Side-chain swaps in an antibody Fv against a universal stress protein

The surface this antibody covers on its target, a universal stress protein from Gammaproteobacteria, consists mainly of two helices and the loop that follows each. It mixes leucines and other nonpolar side chains with polar and charged ones, including several glutamates.

Target sequence: MENYRHILLALDFSEHHPKVAERALDLAHKHEAKLSLIHVVENLPIGDTSYGPIVPFDLDLTEQMVESARQRLNQLAVSLQLPKENVYVEIGSPKAEIVRVAEENGVDLIVVGSHGRHGIALLLGSTAGSVIHHAKCDVLAVRLRADE

Starting antibody: VH: EVQLLESGGGLVQPGGSLRLSCAASGFTISDFPMSWVRQAPGKGLEWVSSIIIILGLIYYADSVKGRFTISRDNSKNTLYLQMNSLRAEDTAVYYCARGPAADSDDPDDGPVWGQGTTVTVSS VL: QAVLTQPASLSASPGASASLTCTLRSGINVRNYYIYWYQQKPGSPPQYLLRYYSDSNKQQGSGVPSRFSGSKDASANAGILLISGLQSEDEADYYCMILLHARLVFGGGTKLTVL

Predicted starting complex, target first:
Amino acid sequence: MENYRHILLALDFSEHHPKVAERALDLAHKHEAKLSLIHVVENLPIGDTSYGPIVPFDLDLTEQMVESARQRLNQLAVSLQLPKENVYVEIGSPKAEIVRVAEENGVDLIVVGSHGRHGIALLLGSTAGSVIHHAKCDVLAVRLRADE
Amino acid sequence: EVQLLESGGGLVQPGGSLRLSCAASGFTISDFPMSWVRQAPGKGLEWVSSIIIILGLIYYADSVKGRFTISRDNSKNTLYLQMNSLRAEDTAVYYCARGPAADSDDPDDGPVWGQGTTVTVSS
Amino acid sequence: QAVLTQPASLSASPGASASLTCTLRSGINVRNYYIYWYQQKPGSPPQYLLRYYSDSNKQQGSGVPSRFSGSKDASANAGILLISGLQSEDEADYYCMILLHARLVFGGGTKLTVL
Repeated sequence: MENYRHILLALDFSEHHPKVAERALDLAHKHEAKLSLIHVVENLPIGDTSYGPIVPFDLDLTEQMVESARQRLNQLAVSLQLPKENVYVEIGSPKAEIVRVAEENGVDLIVVGSHGRHGIALLLGSTAGSVIHHAKCDVLAVRLRADE
Repeated sequence: EVQLLESGGGLVQPGGSLRLSCAASGFTISDFPMSWVRQAPGKGLEWVSSIIIILGLIYYADSVKGRFTISRDNSKNTLYLQMNSLRAEDTAVYYCARGPAADSDDPDDGPVWGQGTTVTVSS
Repeated sequence: QAVLTQPASLSASPGASASLTCTLRSGINVRNYYIYWYQQKPGSPPQYLLRYYSDSNKQQGSGVPSRFSGSKDASANAGILLISGLQSEDEADYYCMILLHARLVFGGGTKLTVL
């Protein structure tokens, strides 16, 4: 069994992110792997599509959301003493950006949170399910329960 | 001026308990990662425990898991280490340490150490 | 196998330079970590000297003279603390440290003697 060498932790800053982060940190420690963090600021739909596909709705609000996300992710990275070079704040679709950053940076494990919808019969949230389908590396979906 | 002052050390028998305190001044303890690091007589530095502020995660060295508990009281700006089931090998100077500030290249926001408090575990 | 290895002792003359090494275990790549350096004199707590990730990502501790500097030797998988223009007060124990997945890991320390 080969060790993971580079783990990418995807965070959405929900109240459940500490559990996802703890799992990623434990795996990184056991495998002696590099750890990187990613947060994706989602594009919100805009009514004007004269330019083609949907584009960011409000450049000023988008810039504020990105800067807020960057500050929060940087605070987390400092508390974990991760270098700034291991921190990614992207704009776009979480599923697409997580997979892209993982490929571009040689990530061999992606760790994401997963909420169960409609009970156990529906296994994965939309982001985790799409990342698993499209990723070229291993994906760990950390199960999140309503009370966690 | 940033300062950390440890207290609560002393002589205790094996199996006993002790609670260390680290009073912080010049900064807000909840804004920084905080750690306990110990040094046995004539030995090097050994990490004991840390609290990660944003995540609320707590980590312990394997040698102390289940026996030691790190905590903090933000209203008193104080970090604690509750030490139970003490052993002779826990004899050391215990230091409180502040990790670096988020987003700061300011040299004054770098790691800070307290003066230490001595714990002696012997019959 | 120790995560960080430092030589137990090093001697150098006043005015010379000392190069203190901190070697990471195989499988842990020095390029991926901040290397923190601390100085400790007898009877005193450790004091922060500097951290080094790269030439564009480093920090000198408050009041630490510029003759202290950090670097990395990737071929040796090691962090390096360089002390130039050695003075008698530089005689101390020196510890390197990394944060390994939320856990602090210290080297064994190097006793620097200035003769």

Residues are numbered sequentially along each chain, not by an antibody numbering scheme. Every structure and outcome here is a computed prediction, and none has been checked by experiment. Each step makes one swap in the parent, meaning the best design so far.

Step 1. Heavy-chain Leu57, in CDR-H2, rests against target Glu22. Is the Leu57Pro variant predicted to retain less affinity than the parent? Result: Yes, far less, and the parent stays. The variant cannot be placed reliably on the target. Proline restricts the backbone and removes an amide hydrogen, so it may distort the loop as well as give up leucine's packing.

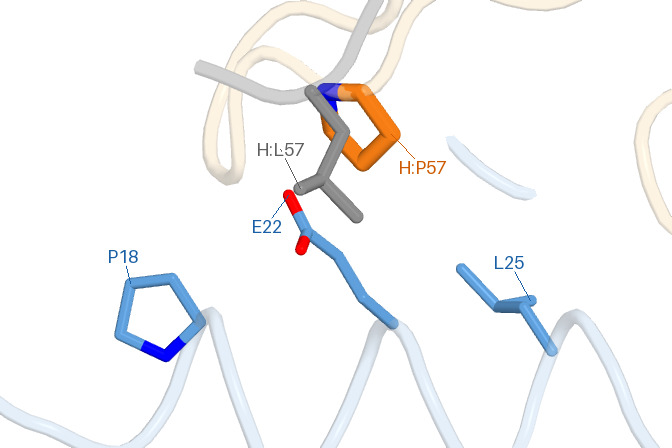
Heavy-chain Leu57Pro, with the old side chain in gray, the new one in orange, and target Pro18, Glu22 and Leu25 in blue. Here and below, any dashes link polar atoms that lie close in one sampled model; only those that persist from model to model count as bonds in the text.

Step 2. Light-chain Arg103, in CDR-L3, lies against target His29. Is the Arg103Ser variant predicted to be the better binder? Result: No, it is predicted to be much worse and is dropped. No dependable binding position emerges. Serine probably cannot reach the histidine, and it removes a positive charge facing a helix with several acidic residues.

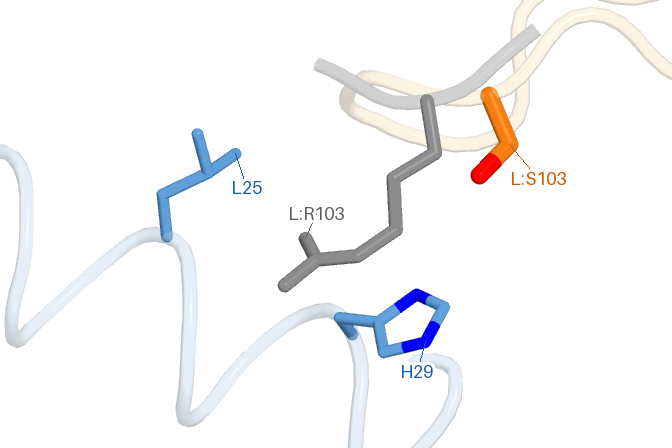
Light-chain Arg103Ser beside target Leu25 and His29.

Step 3. Light-chain Asn57, in CDR-L2, forms a hydrogen bond with target Glu85. Is the Asn57Tyr variant expected to bind worse than the parent? Result: Yes, far worse in the prediction, so asparagine stays. The modelled complex is too uncertain to show contacts. A long, rigid tyrosine may be unable to put its hydroxyl where the small amide meets the glutamate.

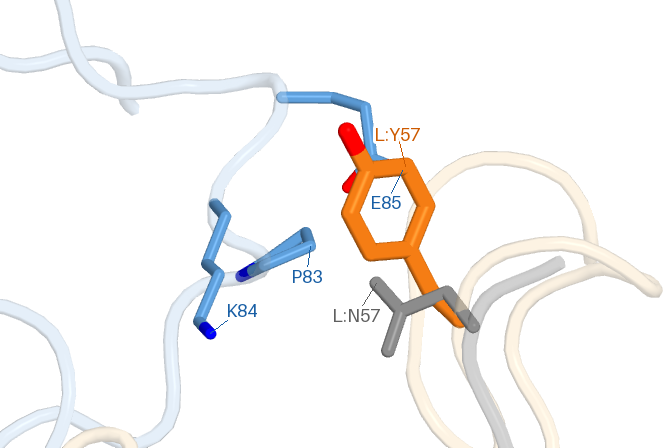
Light-chain Asn57Tyr, laid onto the parent's pose, near target Pro83, Lys84 and Glu85.

Step 4. Heavy-chain Tyr59, in CDR-H2, only grazes target Glu22 and Leu25. Would Tyr59Asn be a gain or a loss for predicted binding? Result: A large loss, and the parent stands. The variant has no trustworthy placement, and such light contacts do not explain so big a drop. The ring may help support the antibody's own loops.

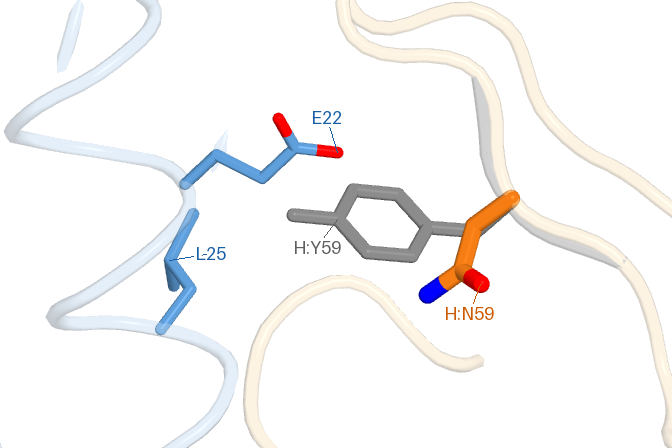
Heavy-chain Tyr59Asn, laid onto the parent's pose, near target Glu22 and Leu25.

Step 5. Light-chain Asn57 still has its hydrogen bond to target Glu85. Does the Asn57Lys variant retain less computed affinity than the parent? Result: Yes, much less, and it is set aside. How it would sit on the target is unclear. Lysine could in principle pair with glutamate, but it may be too long for this spot, and target Lys84 nearby could repel it.

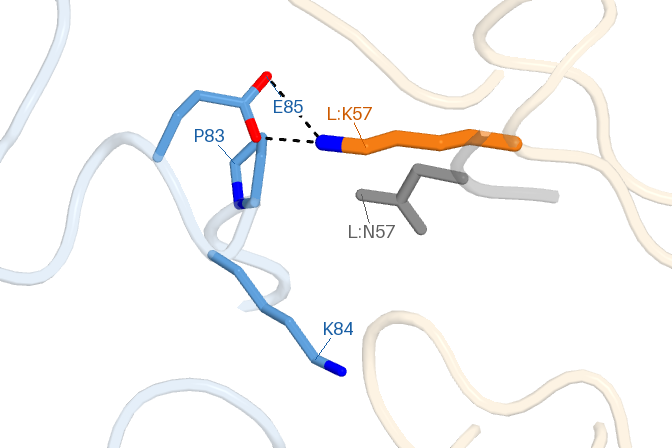
Light-chain Asn57Lys with target Pro83, Lys84 and Glu85.

Step 6. Heavy-chain Leu57 contacts target Glu22. Is the Leu57Lys variant predicted to bind better than the parent? Result: No, it is predicted to bind far worse, and leucine remains. There is no reliable structure to inspect. Since proline and lysine both fare badly, leucine's nonpolar bulk probably matters more here than a charge opposite to the glutamate's.

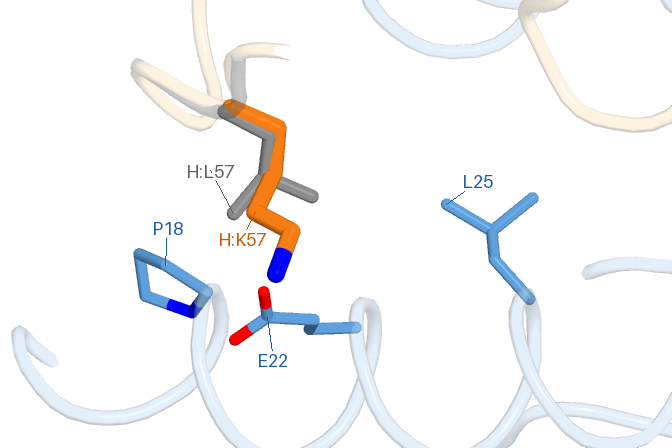
Heavy-chain Leu57Lys, laid onto the parent's pose, near target Pro18, Glu22 and Leu25.

Step 7. Light-chain Leu99, in CDR-L3, sits against target Leu80 and Gln81. Is the Leu99Asp variant modelled as worse at binding than the parent? Result: No, it is modelled as far better and becomes the parent. Aspartate keeps only the Gln81 contact, and the backbone of light-chain Leu100 gains a hydrogen bond to target His29. Heavy-chain Pro33 leaves target Ser79, and light-chain His101 loses its bond to the backbone of target Ala28. Aspartate forms no salt bridge with the target, so the benefit may come from a smaller, polar residue letting the loop settle differently.

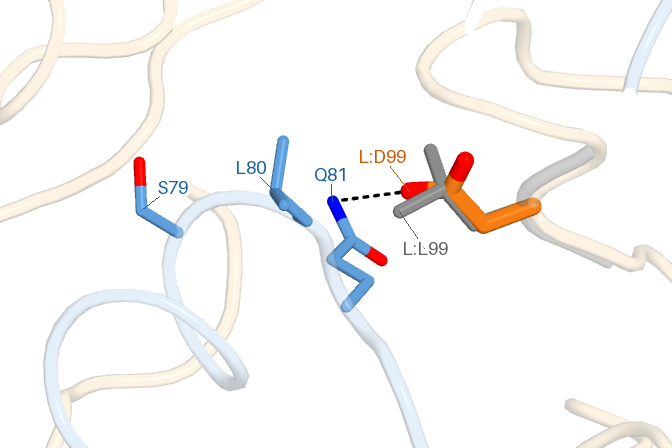
Light-chain Leu99Asp beside target Ser79, Leu80 and Gln81.

Step 8. In this parent, heavy-chain Ala102 of CDR-H3 just brushes target Gln75 and Val78. Would Ala102Thr be a gain or a loss for predicted binding? Result: A gain, and it is carried forward. Threonine lies against target Gln81 and hydrogen-bonds to the backbone of target Leu82. Heavy-chain Pro33 now meets target Ser79 and Gln81, and heavy-chain Tyr59 meets target Leu25. The added hydroxyl plausibly anchors the loop in a way alanine's methyl cannot.

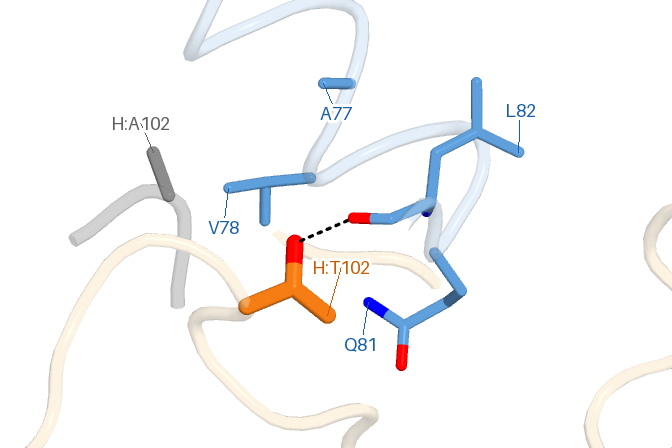
Heavy-chain Ala102Thr, with the old binder laid onto the new pose, near target Ala77, Val78, Gln81 and Leu82.

Step 9. Heavy-chain Ala101, also in CDR-H3, makes only faint contact with target Val78. Is the Ala101Tyr variant expected to retain less affinity than the parent? Result: Yes, less, so alanine is kept. The ring merely skims target Gln75 and Val78, while heavy-chain Pro33, Ile54 and Tyr59 lose contact with target Gln81, Ser79 and Leu25, respectively. The extra bulk seems to shift its neighbours while adding little packing of its own.

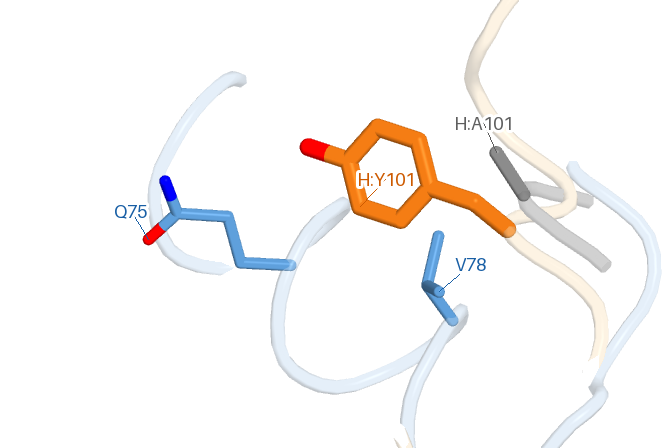
Heavy-chain Ala101Tyr with target Gln75 and Val78.

Step 10. Light-chain His101, in CDR-L3, touches target Leu25, Ala28, His29 and Glu32, and hydrogen-bonds to target His29 and the backbone of Ala33. Is the His101Val variant predicted to be the stronger binder? Result: No, it is predicted to be weaker and is not kept. Valine contacts target Leu25 and Leu35 and bonds to His29 through its own backbone, but the Ala33 bond is gone. Heavy-chain Leu55 and Tyr59 and light-chain Leu100 also lose some packing. A short nonpolar side chain apparently cannot replace a ring that both packs and hydrogen-bonds.

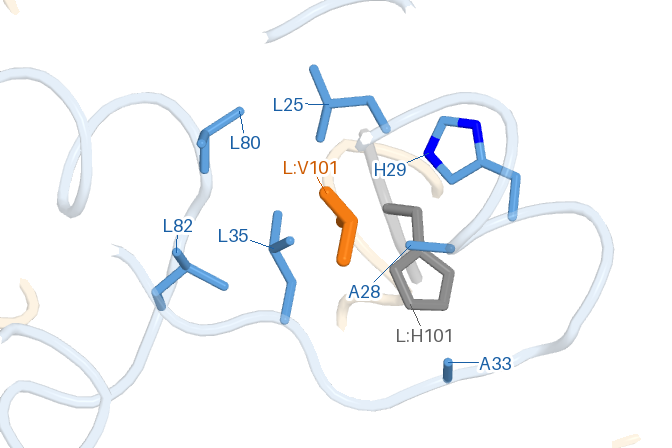
Light-chain His101Val among target Leu25, Ala28, His29, Ala33 and Leu35.

Step 11. Light-chain Asn57 now lies against target Lys84 and Glu85, still hydrogen-bonded to the glutamate. Is the Asn57His variant computed to bind worse than the parent? Result: Yes, far worse, and the parent is unchanged. Histidine touches Lys84 but loses Glu85 entirely, and contacts elsewhere rearrange, some gained and some lost. Tyrosine, lysine and histidine are all larger than asparagine, which suggests that the bond to Glu85 needs a compact, closely positioned donor.

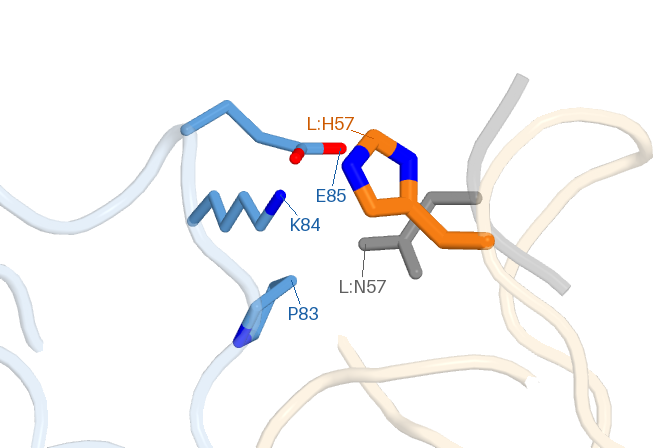
Light-chain Asn57His beside target Pro83, Lys84 and Glu85.

Step 12. Heavy-chain Ile52, in CDR-H2, presses against target Ser79. Would Ile52Leu be a gain or a loss for modelled binding? Result: A loss, so isoleucine stays. Leucine still reaches Ser79, but heavy-chain Pro33 and Leu55 part from target Gln81 and Leu80, respectively, and the backbone of heavy-chain Pro100 loses its hydrogen bond to target Gln81. Moving the side chain's branch point may be enough to unsettle the surrounding fit.

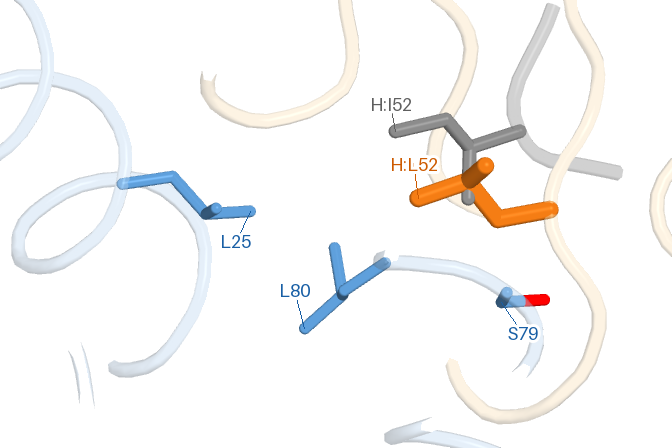
Heavy-chain Ile52Leu with target Leu25, Ser79 and Leu80.

Step 13. Heavy-chain Ile52 remains against target Ser79. Does the Ile52Tyr variant retain less predicted affinity than the parent? Result: Yes, it retains less and is dropped. Tyrosine reaches both Ser79 and Gln81 on the target, and heavy-chain Ile53 also meets Ser79. However, heavy-chain Pro33 loses both of those residues, and heavy-chain Leu55 loses target Leu80. As with leucine, the cost seems to fall on neighbours that fit best around isoleucine.

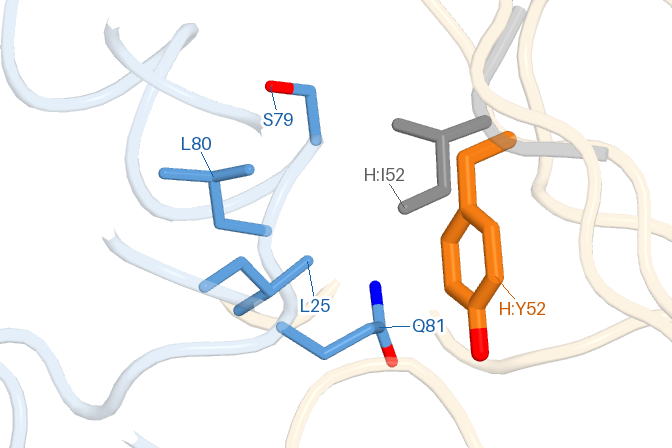
Heavy-chain Ile52Tyr with target Leu25, Ser79, Leu80 and Gln81.

Step 14. Heavy-chain Pro100, in CDR-H3, rests on target Gln81 and hydrogen-bonds to it through the backbone. Is the Pro100Gly variant predicted to be the better binder? Result: Yes, it is predicted to be better and becomes the parent. Glycine keeps the backbone bond without the packing, and light-chain His101 loses its hydrogen bond to target His29. These contacts do not explain the gain, though a more flexible backbone might relieve strain in the loop.

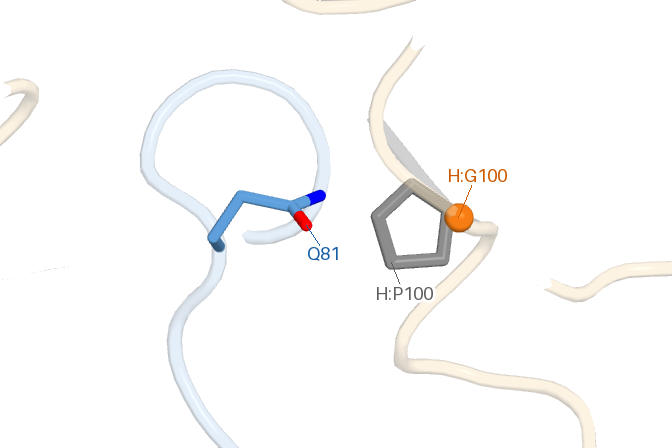
Heavy-chain Pro100Gly beside target Gln81.

Step 15. Light-chain Leu100, in CDR-L3, touches target His29 and makes a backbone hydrogen bond to it. Is the Leu100Gln variant expected to be worse at binding than the parent? Result: No, it is predicted to be about equivalent, and the parent stays. Glutamine still lies against His29 but lacks the backbone bond, while light-chain His101 regains its bond to that target residue. The two changes may offset each other.

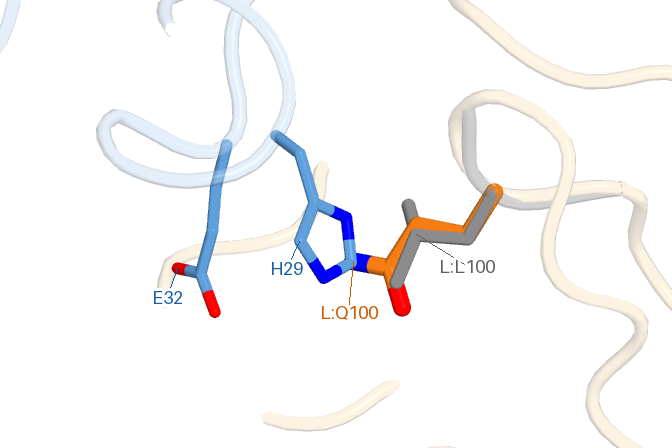
Light-chain Leu100Gln near target His29 and Glu32.

Step 16. Light-chain Leu100 still meets target His29 through both packing and a backbone bond. Would Leu100Gly be a gain or a loss for computed binding? Result: Neither one, so leucine is retained. Glycine preserves the backbone bond and gives up the packing. Together with the glutamine variant, this suggests that the side chain here contributes little.

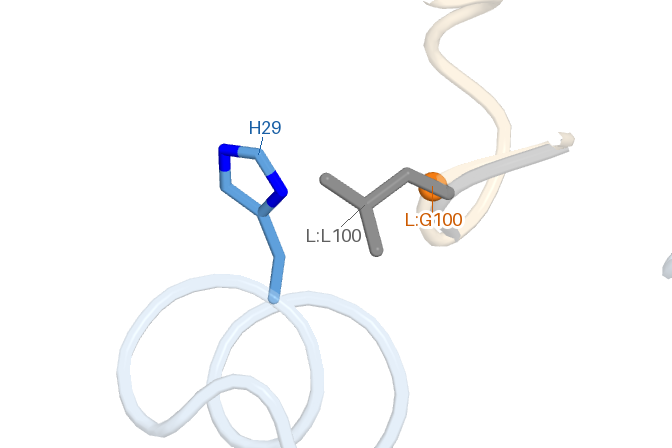
Light-chain Leu100Gly beside target His29.

Step 17. Heavy-chain Pro33, in CDR-H1, contacts target Ser79 and Gln81. Is the Pro33Leu variant predicted to retain less affinity than the parent? Result: No, it retains about the same, and the parent stands. Leucine keeps Gln81 but not Ser79, and heavy-chain Leu55 slips off target Leu80. Either nonpolar residue seems adequate beside the glutamine.

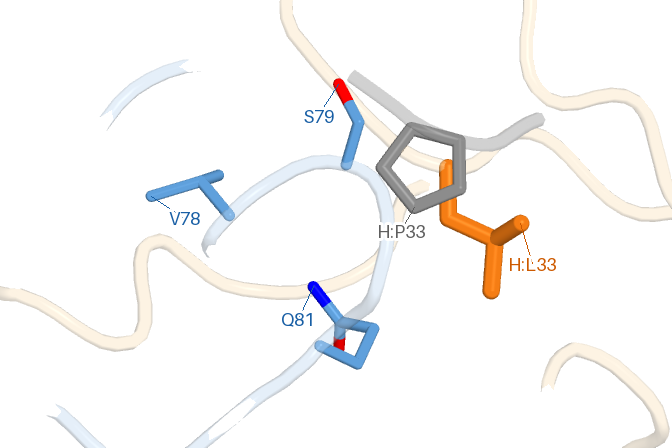
Heavy-chain Pro33Leu with target Val78, Ser79 and Gln81.

The best design overall is the one from step 14, carrying light-chain Leu99Asp with heavy-chain Ala102Thr and Pro100Gly. It is predicted to bind far better than the starting antibody, and its interface is modelled with confidence.

Final antibody: VH: EVQLLESGGGLVQPGGSLRLSCAASGFTISDFPMSWVRQAPGKGLEWVSSIIIILGLIYYADSVKGRFTISRDNSKNTLYLQMNSLRAEDTAVYYCARGGATDSDDPDDGPVWGQGTTVTVSS VL: QAVLTQPASLSASPGASASLTCTLRSGINVRNYYIYWYQQKPGSPPQYLLRYYSDSNKQQGSGVPSRFSGSKDASANAGILLISGLQSEDEADYYCMIDLHARLVFGGGTKLTVL

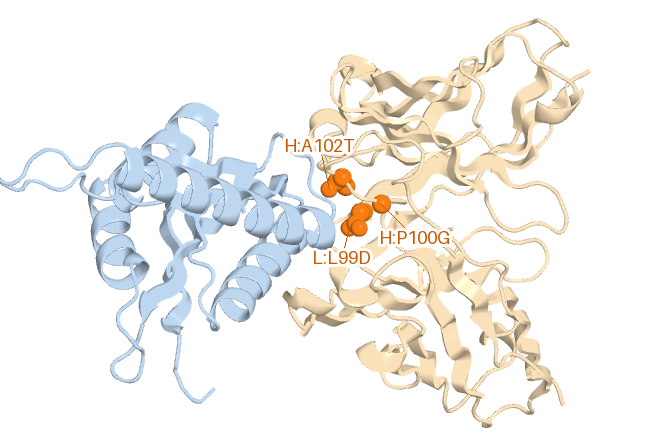
The whole final complex, with the target in pale blue, the antibody in pale orange and the side chains that differ from the start as orange spheres.

What does this target want from a binder? Around target Gln81, the predictions favor small or polar residues: aspartate at light-chain 99, threonine at heavy-chain 102 to reach the backbone of target Leu82, and glycine at heavy-chain 100. Along the helices they favor the nonpolar and aromatic shapes of heavy-chain Ile52, Leu57 and Tyr59, against target Ser79, Glu22 and Leu25. Heavy-chain Leu55 also packs broadly there, though no swap tests it.

The predictions also favor keeping three polar light-chain residues. Asn57 offers a compact amide to target Glu85, His101 packs beside target His29 while bonding to the backbone of target Ala33, and Arg103 lies on target His29 and, in the final model, forms a salt bridge with target Asp26. Light-chain 100 and heavy-chain 33 tolerate the swaps tried.

The predictions argue against larger residues at light-chain 57, a bulky ring at heavy-chain 101, and a change of shape at heavy-chain 52. They also disfavor proline at heavy-chain 57 and smaller replacements for heavy-chain Tyr59 or light-chain His101 and Arg103. A nearby target glutamate is not reason enough to introduce lysine, which sharply lowers predicted binding at position 57 of either chain.